Q: The target is a response regulator receiver protein from Burkholderiaceae, possibly a single domain of it.

Target sequence: MPHNANSMPGLWATRDFDAVMPPVAVLVVDDDAVMADALAAAFLAYGCRALVAAGGSAAFAIPETWVPHVVILDIEMPDCDGFSVAKAMRRSIRFATVPIIAHSSLAEAEVVERGIEVEIDAFYRKGLPLHGLLQMIEYLAPVRYL

Starting minibinder: SRRRRFLEALLRRLRRVMPRLREHYERKKAEYAAAGDDEAAAQGERQYESFSSFLMEMYAKFARELAAL

Structure prediction before any mutation:
Amino acid sequence: MPHNANSMPGLWATRDFDAVMPPVAVLVVDDDAVMADALAAAFLAYGCRALVAAGGSAAFAIPETWVPHVVILDIEMPDCDGFSVAKAMRRSIRFATVPIIAHSSLAEAEVVERGIEVEIDAFYRKGLPLHGLLQMIEYLAPVRYL
Amino acid sequence: SRRRRFLEALLRRLRRVMPRLREHYERKKAEYAAAGDDEAAAQGERQYESFSSFLMEMYAKFARELAAL
């Protein structure tokens, strides 16, 4: 475990993250429609673009002209295994390198090994302040201005 | 102006989302309480408070901006 635990809590990946042109496009994959809509509204208010997909199939059905810079992926969808969604995303050309944040009520220790196996980049626990999730998005999708 | 229309649409969306979020968490809290799952109820309440606090702060910020245009 070569990673410094103090650099960014919940960061699993060691790769570099490319700068993006603002506004940051966030894809929320969560089958809890009320929660997902609230997240999207918060991201919109923060200055991001945001779309909601109610599961893996819906995420892949979003028009290819809408290109996410970050995916917020609910691991605990009852009809849709979030680890399987992440694995499918990494096998696709469209999502192969897009940063994925696992968003879960489970403790980080319960999910980190499986998450790394499917190339999830980071973890943010549900119930923590939304500001921390926004900081993580800024780290994984750093903006470049003209 | 485009900025005014954007702020008006955003504030409308926030006004719509916030009561739905409250109702959602009140239902979940009642379900967790009925099941005797005090930890899930407490976690849900913290999540709601975090969302609600952020959305209310953003609403106040953008309402002030709109009033100044």

A: Every structure and binding outcome here is computed, not measured.

Q: The binder's Q43, on helix 2, rests against S105 in a target loop. What does Q43→W do?

A: It is predicted to weaken binding. The tryptophan keeps S105, reaches the target's R125, K126 and G127, and hydrogen-bonds to the K126 backbone. These added contacts do not explain the loss, and the start remains the running best.

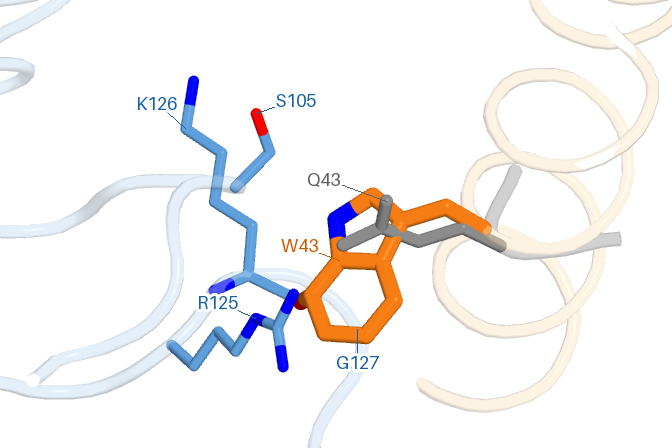
Q43→W, with the old side chain in gray, the new one in orange, and the target's S105, R125, K126 and G127 in blue. Throughout, dashed lines are the polar contacts of just the one model drawn; some don't hold up in repeat predictions, and the text doesn't count them.

Q: Further along helix 2, L55 touches the target's A42. How does L55→V fare?

A: Predicted binding is essentially unchanged, and leucine stays. The shorter valine has no lasting contact with the target, but the binder's L14 now meets the target's A41, and its R20 forms a salt bridge with the target's D37. Those gains may offset the loss.

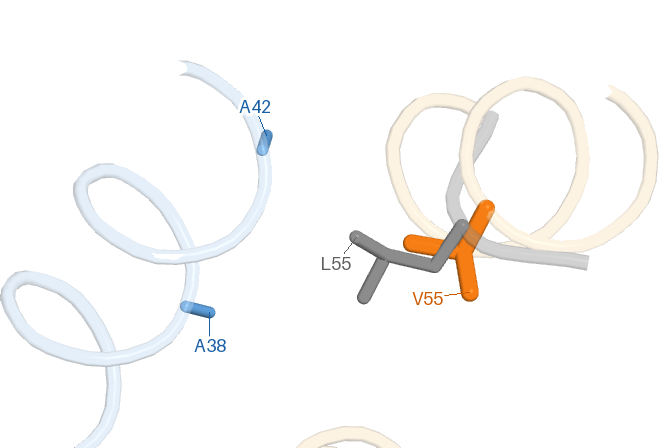
L55→V beside the target's A38 and A42.

Q: What about Q43→Y, a different aromatic ring at the position next to the target's S105?

A: This mutant is a poorer predicted binder than the start. Tyrosine lies against the target's S105 and K126, with hydrogen bonds to R125 and the K126 backbone. Both rings add contacts without benefit, so perhaps a slimmer, flexible side chain suits these loops better.

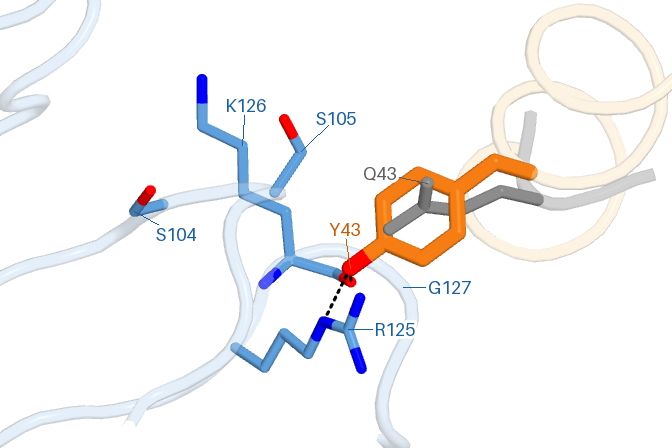
Q43→Y among the target's S104, S105, R125, K126 and G127.

Q: S50 on helix 2 hydrogen-bonds to the backbone of the target's L130. What follows from S50→W?

A: Predicted binding is reduced. Tryptophan lies along the target's loop at G127, L128 and P129, and the binder's R20 pairs with the target's D37, but the backbone hydrogen bond is gone. A small hydroxyl that can approach the main chain is probably worth more here than extra surface.

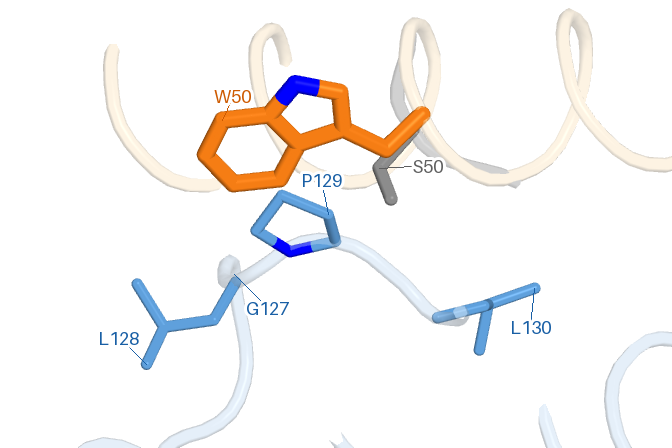
S50→W along the target's G127, L128, P129 and L130.

Q: On helix 1, H24 hydrogen-bonds to the target's D32 and nestles against D32, V34 and M35. What happens with H24→K?

A: The replacement is expected to reduce affinity. Lysine makes a salt bridge with D32 and keeps V34, but loses M35. The binder's K28 also gives up its own bridge to D32, and its Q47 leaves M35. The new charge seems to displace an existing pairing while covering less of the target than the ring does.

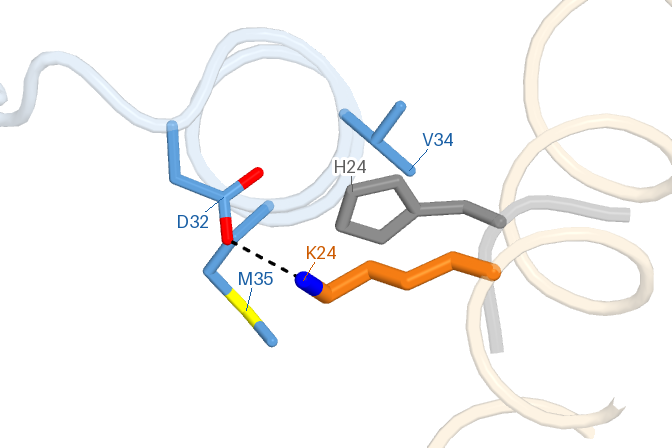
H24→K facing the target's D32, V34 and M35.

Q: And if that same histidine becomes valine, H24→V?

A: Predicted binding is greatly reduced relative to the start. Valine touches only the target's V34. The binder's K28 and Q47 suffer the same losses as before, and its L21 separates from the target's A38. Unlike histidine or lysine, valine offers D32 no polar partner, which may account for the larger drop.

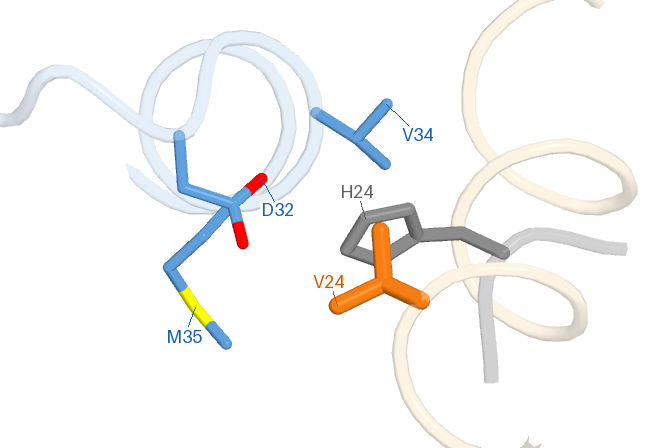
H24→V facing the target's D32, V34 and M35.

Q: R13 on helix 1 only grazes the target's D37, A40, A41 and L44. What is the effect of R13→A?

A: The mutant is a much poorer predicted binder. Alanine makes no stable contact with the target. Losing such light contacts hardly explains so large an effect, though arginine's reach and its positive charge near D37 may both matter.

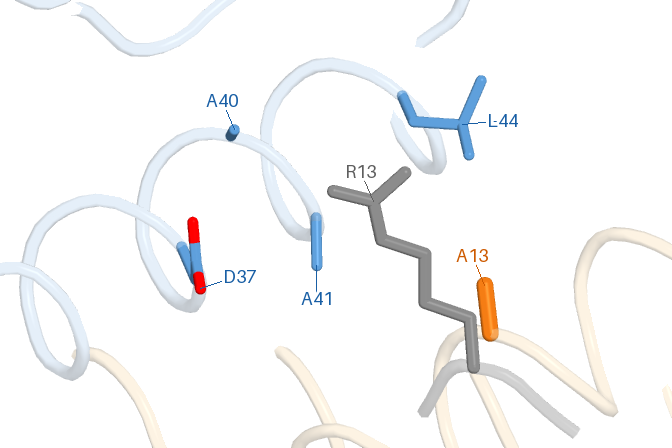
R13→A opposite the target's D37, A40, A41 and L44.

Q: How about R13→F, which offers that same patch a ring?

A: It is predicted to be deleterious, though less so than alanine. Phenylalanine settles on the target's A41 and L44, and the binder's L55 also reaches A41. Nonpolar bulk may recover part of what arginine provides, but it cannot supply the charge.

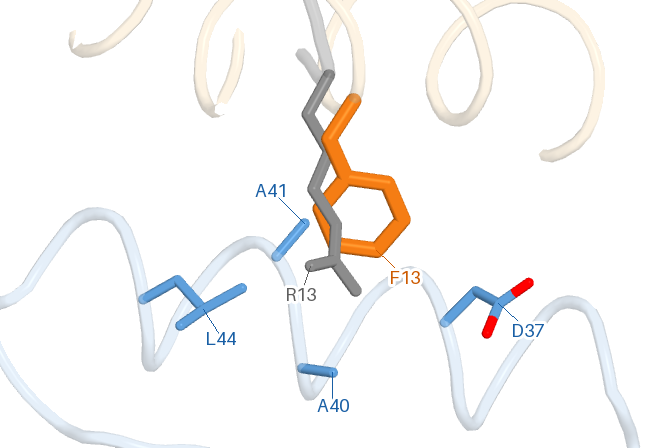
R13→F opposite the target's D37, A40, A41 and L44.

Q: K28 on helix 1 forms a salt bridge with the target's D32. What does K28→Y bring?

A: It is predicted to weaken binding sharply. Tyrosine merely brushes the target's S105, and the bridge is lost. The likely cost is trading a flexible, charged partner for D32 for a ring with little to rest on.

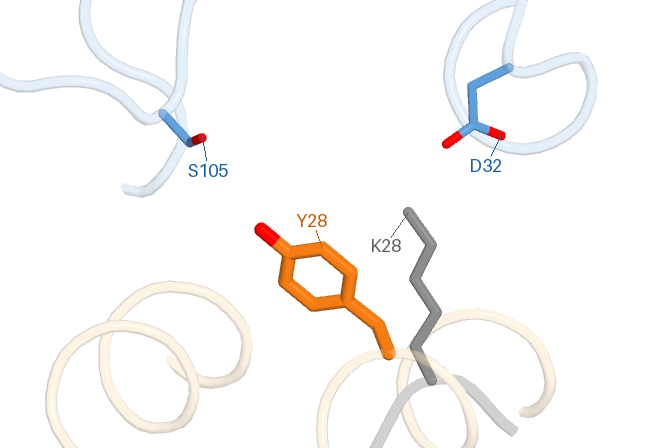
K28→Y with the target's D32 and S105.

Q: V17, in the middle of helix 1, sits against the target's A38 and A41. How does V17→K do?

A: A large reduction in affinity is expected. Lysine leaves both alanines to form a salt bridge with the target's D37, while the binder's R46 gains contact with the target's G127. An exposed charge pair apparently cannot replace a compact hydrophobic fit against this helix.

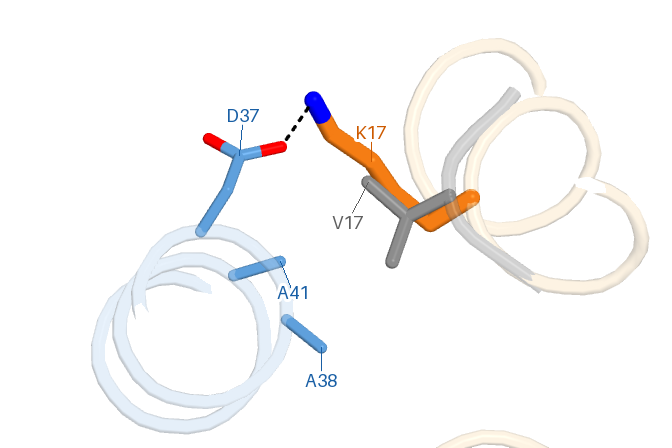
V17→K near the target's D37, A38 and A41.

Q: Toward the end of helix 2, F62 leans on the target's A45. What about F62→H?

A: Predicted binding is improved, and this mutant becomes the running best. Histidine keeps the contact with A45 and adds a hydrogen bond to its backbone, while the binder's L14 now touches A45 too. The gain plausibly comes from a ring that can both lie against the target and donate a hydrogen bond.

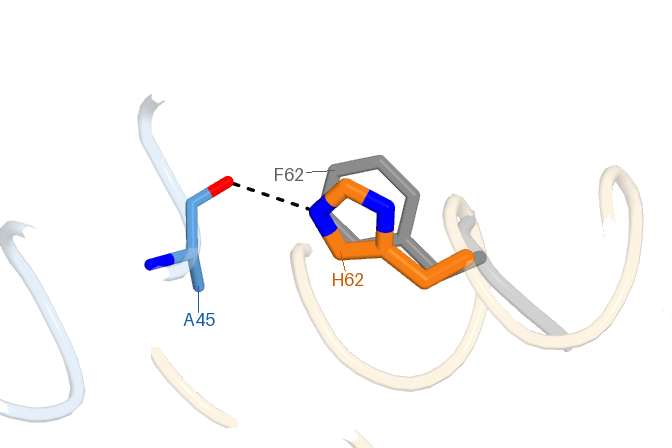
F62→H next to the target's A45.

Q: With H62 in place, what does F51→K do? In the starting design, this helix 2 phenylalanine contacts the target's M35, A38, L39 and L130.

A: It is predicted to strengthen binding, so K51 joins H62 in the running best. Lysine keeps only M35. Elsewhere, the binder's Q43 gains a hydrogen bond to the target's K126 backbone, and its S50 and L55 reach the target's G127 and A41, respectively. Meanwhile the binder's R13, Y25 and Q47 lose their respective contacts with the target's A41, M35 and G127. The helices may settle a little differently, but the contacts do not clearly explain the gain.

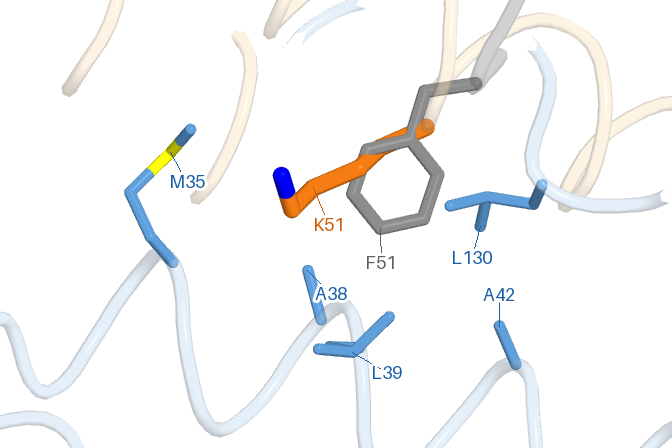
F51→K amid the target's M35, A38, L39, A42 and L130.

Q: R20 on helix 1 makes only glancing contact with the target's V34. What comes of R20→Y?

A: This is a far poorer predicted binder than the running best. No reliable bound arrangement emerges, so there are no new contacts to interpret. Either the lost charge or the rigid ring could be responsible.

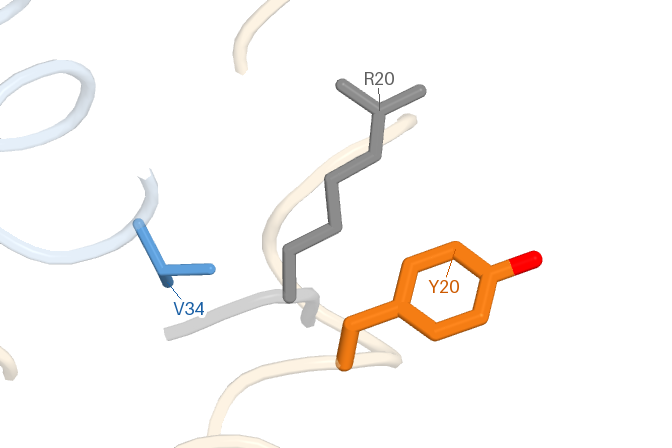
R20→Y near the target's V34, with the mutant laid onto the earlier design's pose.

Q: And R20→K, at the same spot beside the target's V34?

A: It is predicted to be neutral, and arginine is kept. Lysine skims V34 just as lightly. Set beside the tyrosine result, this suggests that a flexible, positive side chain matters more than arginine's particular shape.

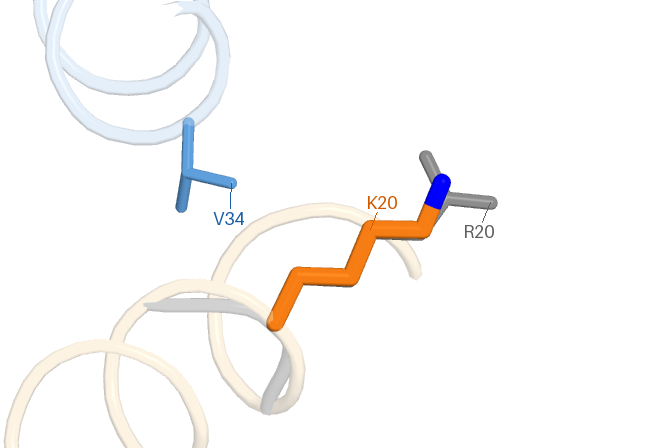
R20→K near the target's V34.

Q: In the running best, R13 lies against the target's L44. How does R13→Y turn out?

A: Predicted binding is reduced severely, and the mutant cannot be placed on the target with confidence. Alanine, phenylalanine and tyrosine all remove the positive charge, which may be their shared problem, although tyrosine is tested in a different background.

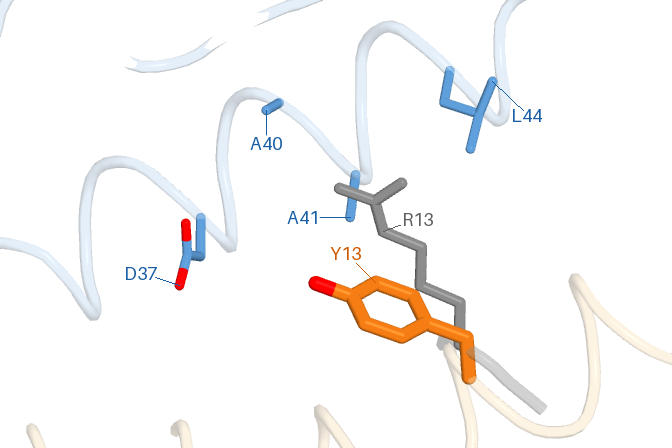
R13→Y by the target's D37, A40, A41 and L44, with the mutant laid onto the earlier design's pose.

Q: What if R20, with its light touch on the target's V34, takes the opposite charge in R20→E?

A: That is expected to reduce affinity greatly. Glutamate puts a negative charge close to the target's D37, and a new contact between the binder's L21 and the target's M35 does not make up for it. Repulsion is a likely cause, consistent with lysine being the only tolerated replacement of those tried here.

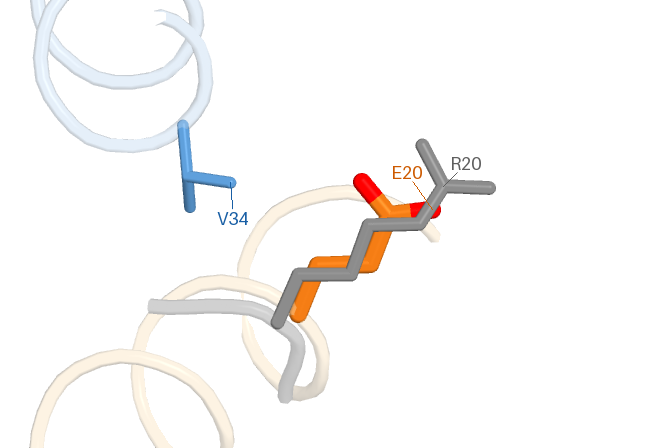
R20→E near the target's V34.

Q: R46 on helix 2 just reaches the target's G127. What does the charge reversal R46→E do?

A: Predicted binding stays about the same, so the replacement is not carried forward. Glutamate forms a salt bridge with the target's R125 and rests on G127. However, the binder's Q43 loses its hold on the target's S105 and K126 backbone, and its Q47 leaves the target's M35. The gains and losses appear to cancel.

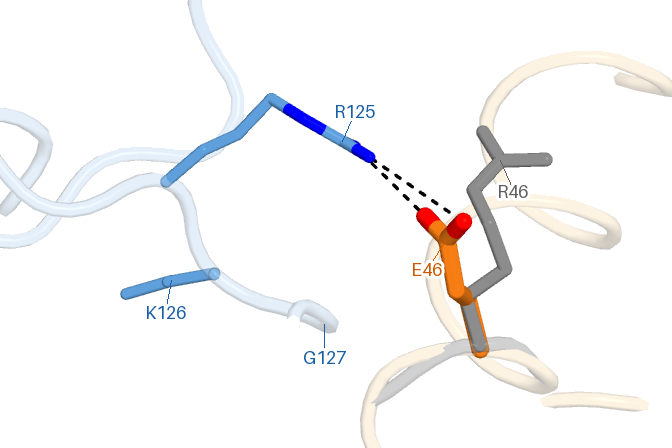
R46→E alongside the target's R125, K126 and G127.

Q: M58 on helix 2 contacts the target's A45. What is the result of M58→V?

A: It is predicted to be strongly deleterious. Valine still touches A45, but the binder's L14, Q47 and F54 lose the target's A45, M35 and Y46, respectively. In exchange, the binder's R13 bridges to the target's D37 and its L21 meets M35. A short, branched residue, which also favors helices less than methionine, may shift how the whole binder sits.

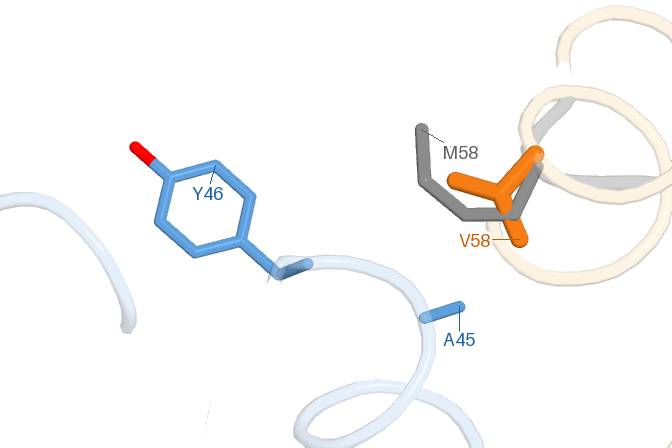
M58→V beside the target's A45 and Y46.

Q: The binder's L55 now touches both A41 and A42 of the target. What happens with L55→K?

A: The mutant is a much poorer predicted binder. It adopts a different pose, in which lysine only grazes the target's I93 and T97. Since valine is tolerated here in the starting design, the trouble is probably a charge placed against a nonpolar surface.

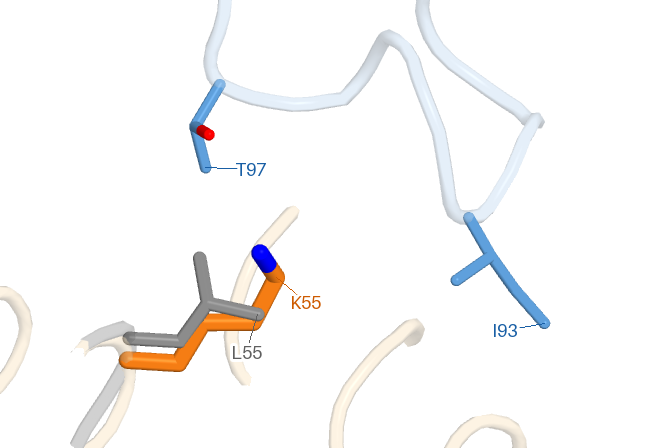
L55→K near the target's I93 and T97, with the old binder laid onto the new pose.

Q: Which design ranks highest overall?

A: The one carrying F62→H and F51→K. It is a far better predicted binder than the start, and its interface is modelled with confidence.

Its sequence: SRRRRFLEALLRRLRRVMPRLREHYERKKAEYAAAGDDEAAAQGERQYESKSSFLMEMYAKHARELAAL

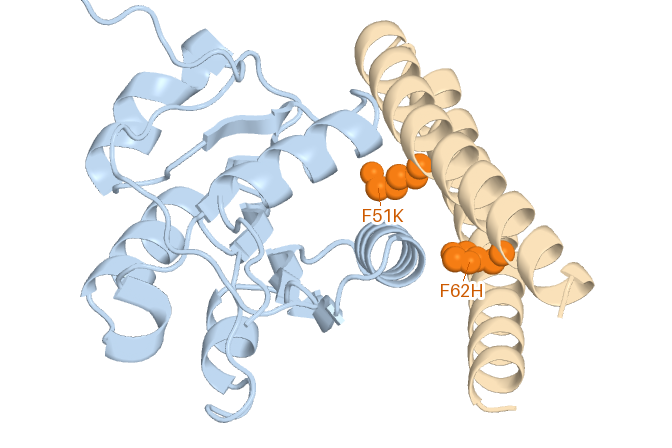
The whole final complex, with the target in pale blue, the binder in pale orange, and the binder's K51 and H62 as orange spheres.

Q: What does this target want from a binder?

A: The predictions favor nonpolar side chains along the target's alanine-rich helix, from A38 to A45, supplied by the binder's L10, L14, V17, L21, L55 and M58. The binder's F54, never varied, spans from that helix to the target's L130, H131 and L134. Lysine at binder position 17 or 55 and valine at 58 are best avoided.

Near the target's acidic D32 and D37, they favor histidine at binder position 24, arginine at 13, and arginine or lysine at 20, even where direct contact is light. Lysine is preferred over tyrosine at 28, although its salt bridge is absent from the final model.

At the edges, they favor polar side chains that hydrogen-bond to the target's backbone: the binder's Q43, S50 and H62 pair with the target's K126, L128 and A45 in the final design. Binder position 51 prefers lysine to phenylalanine, for unclear reasons. Large aromatic rings at 43 and 50 should be avoided, since they touch more of the target yet reduce predicted binding.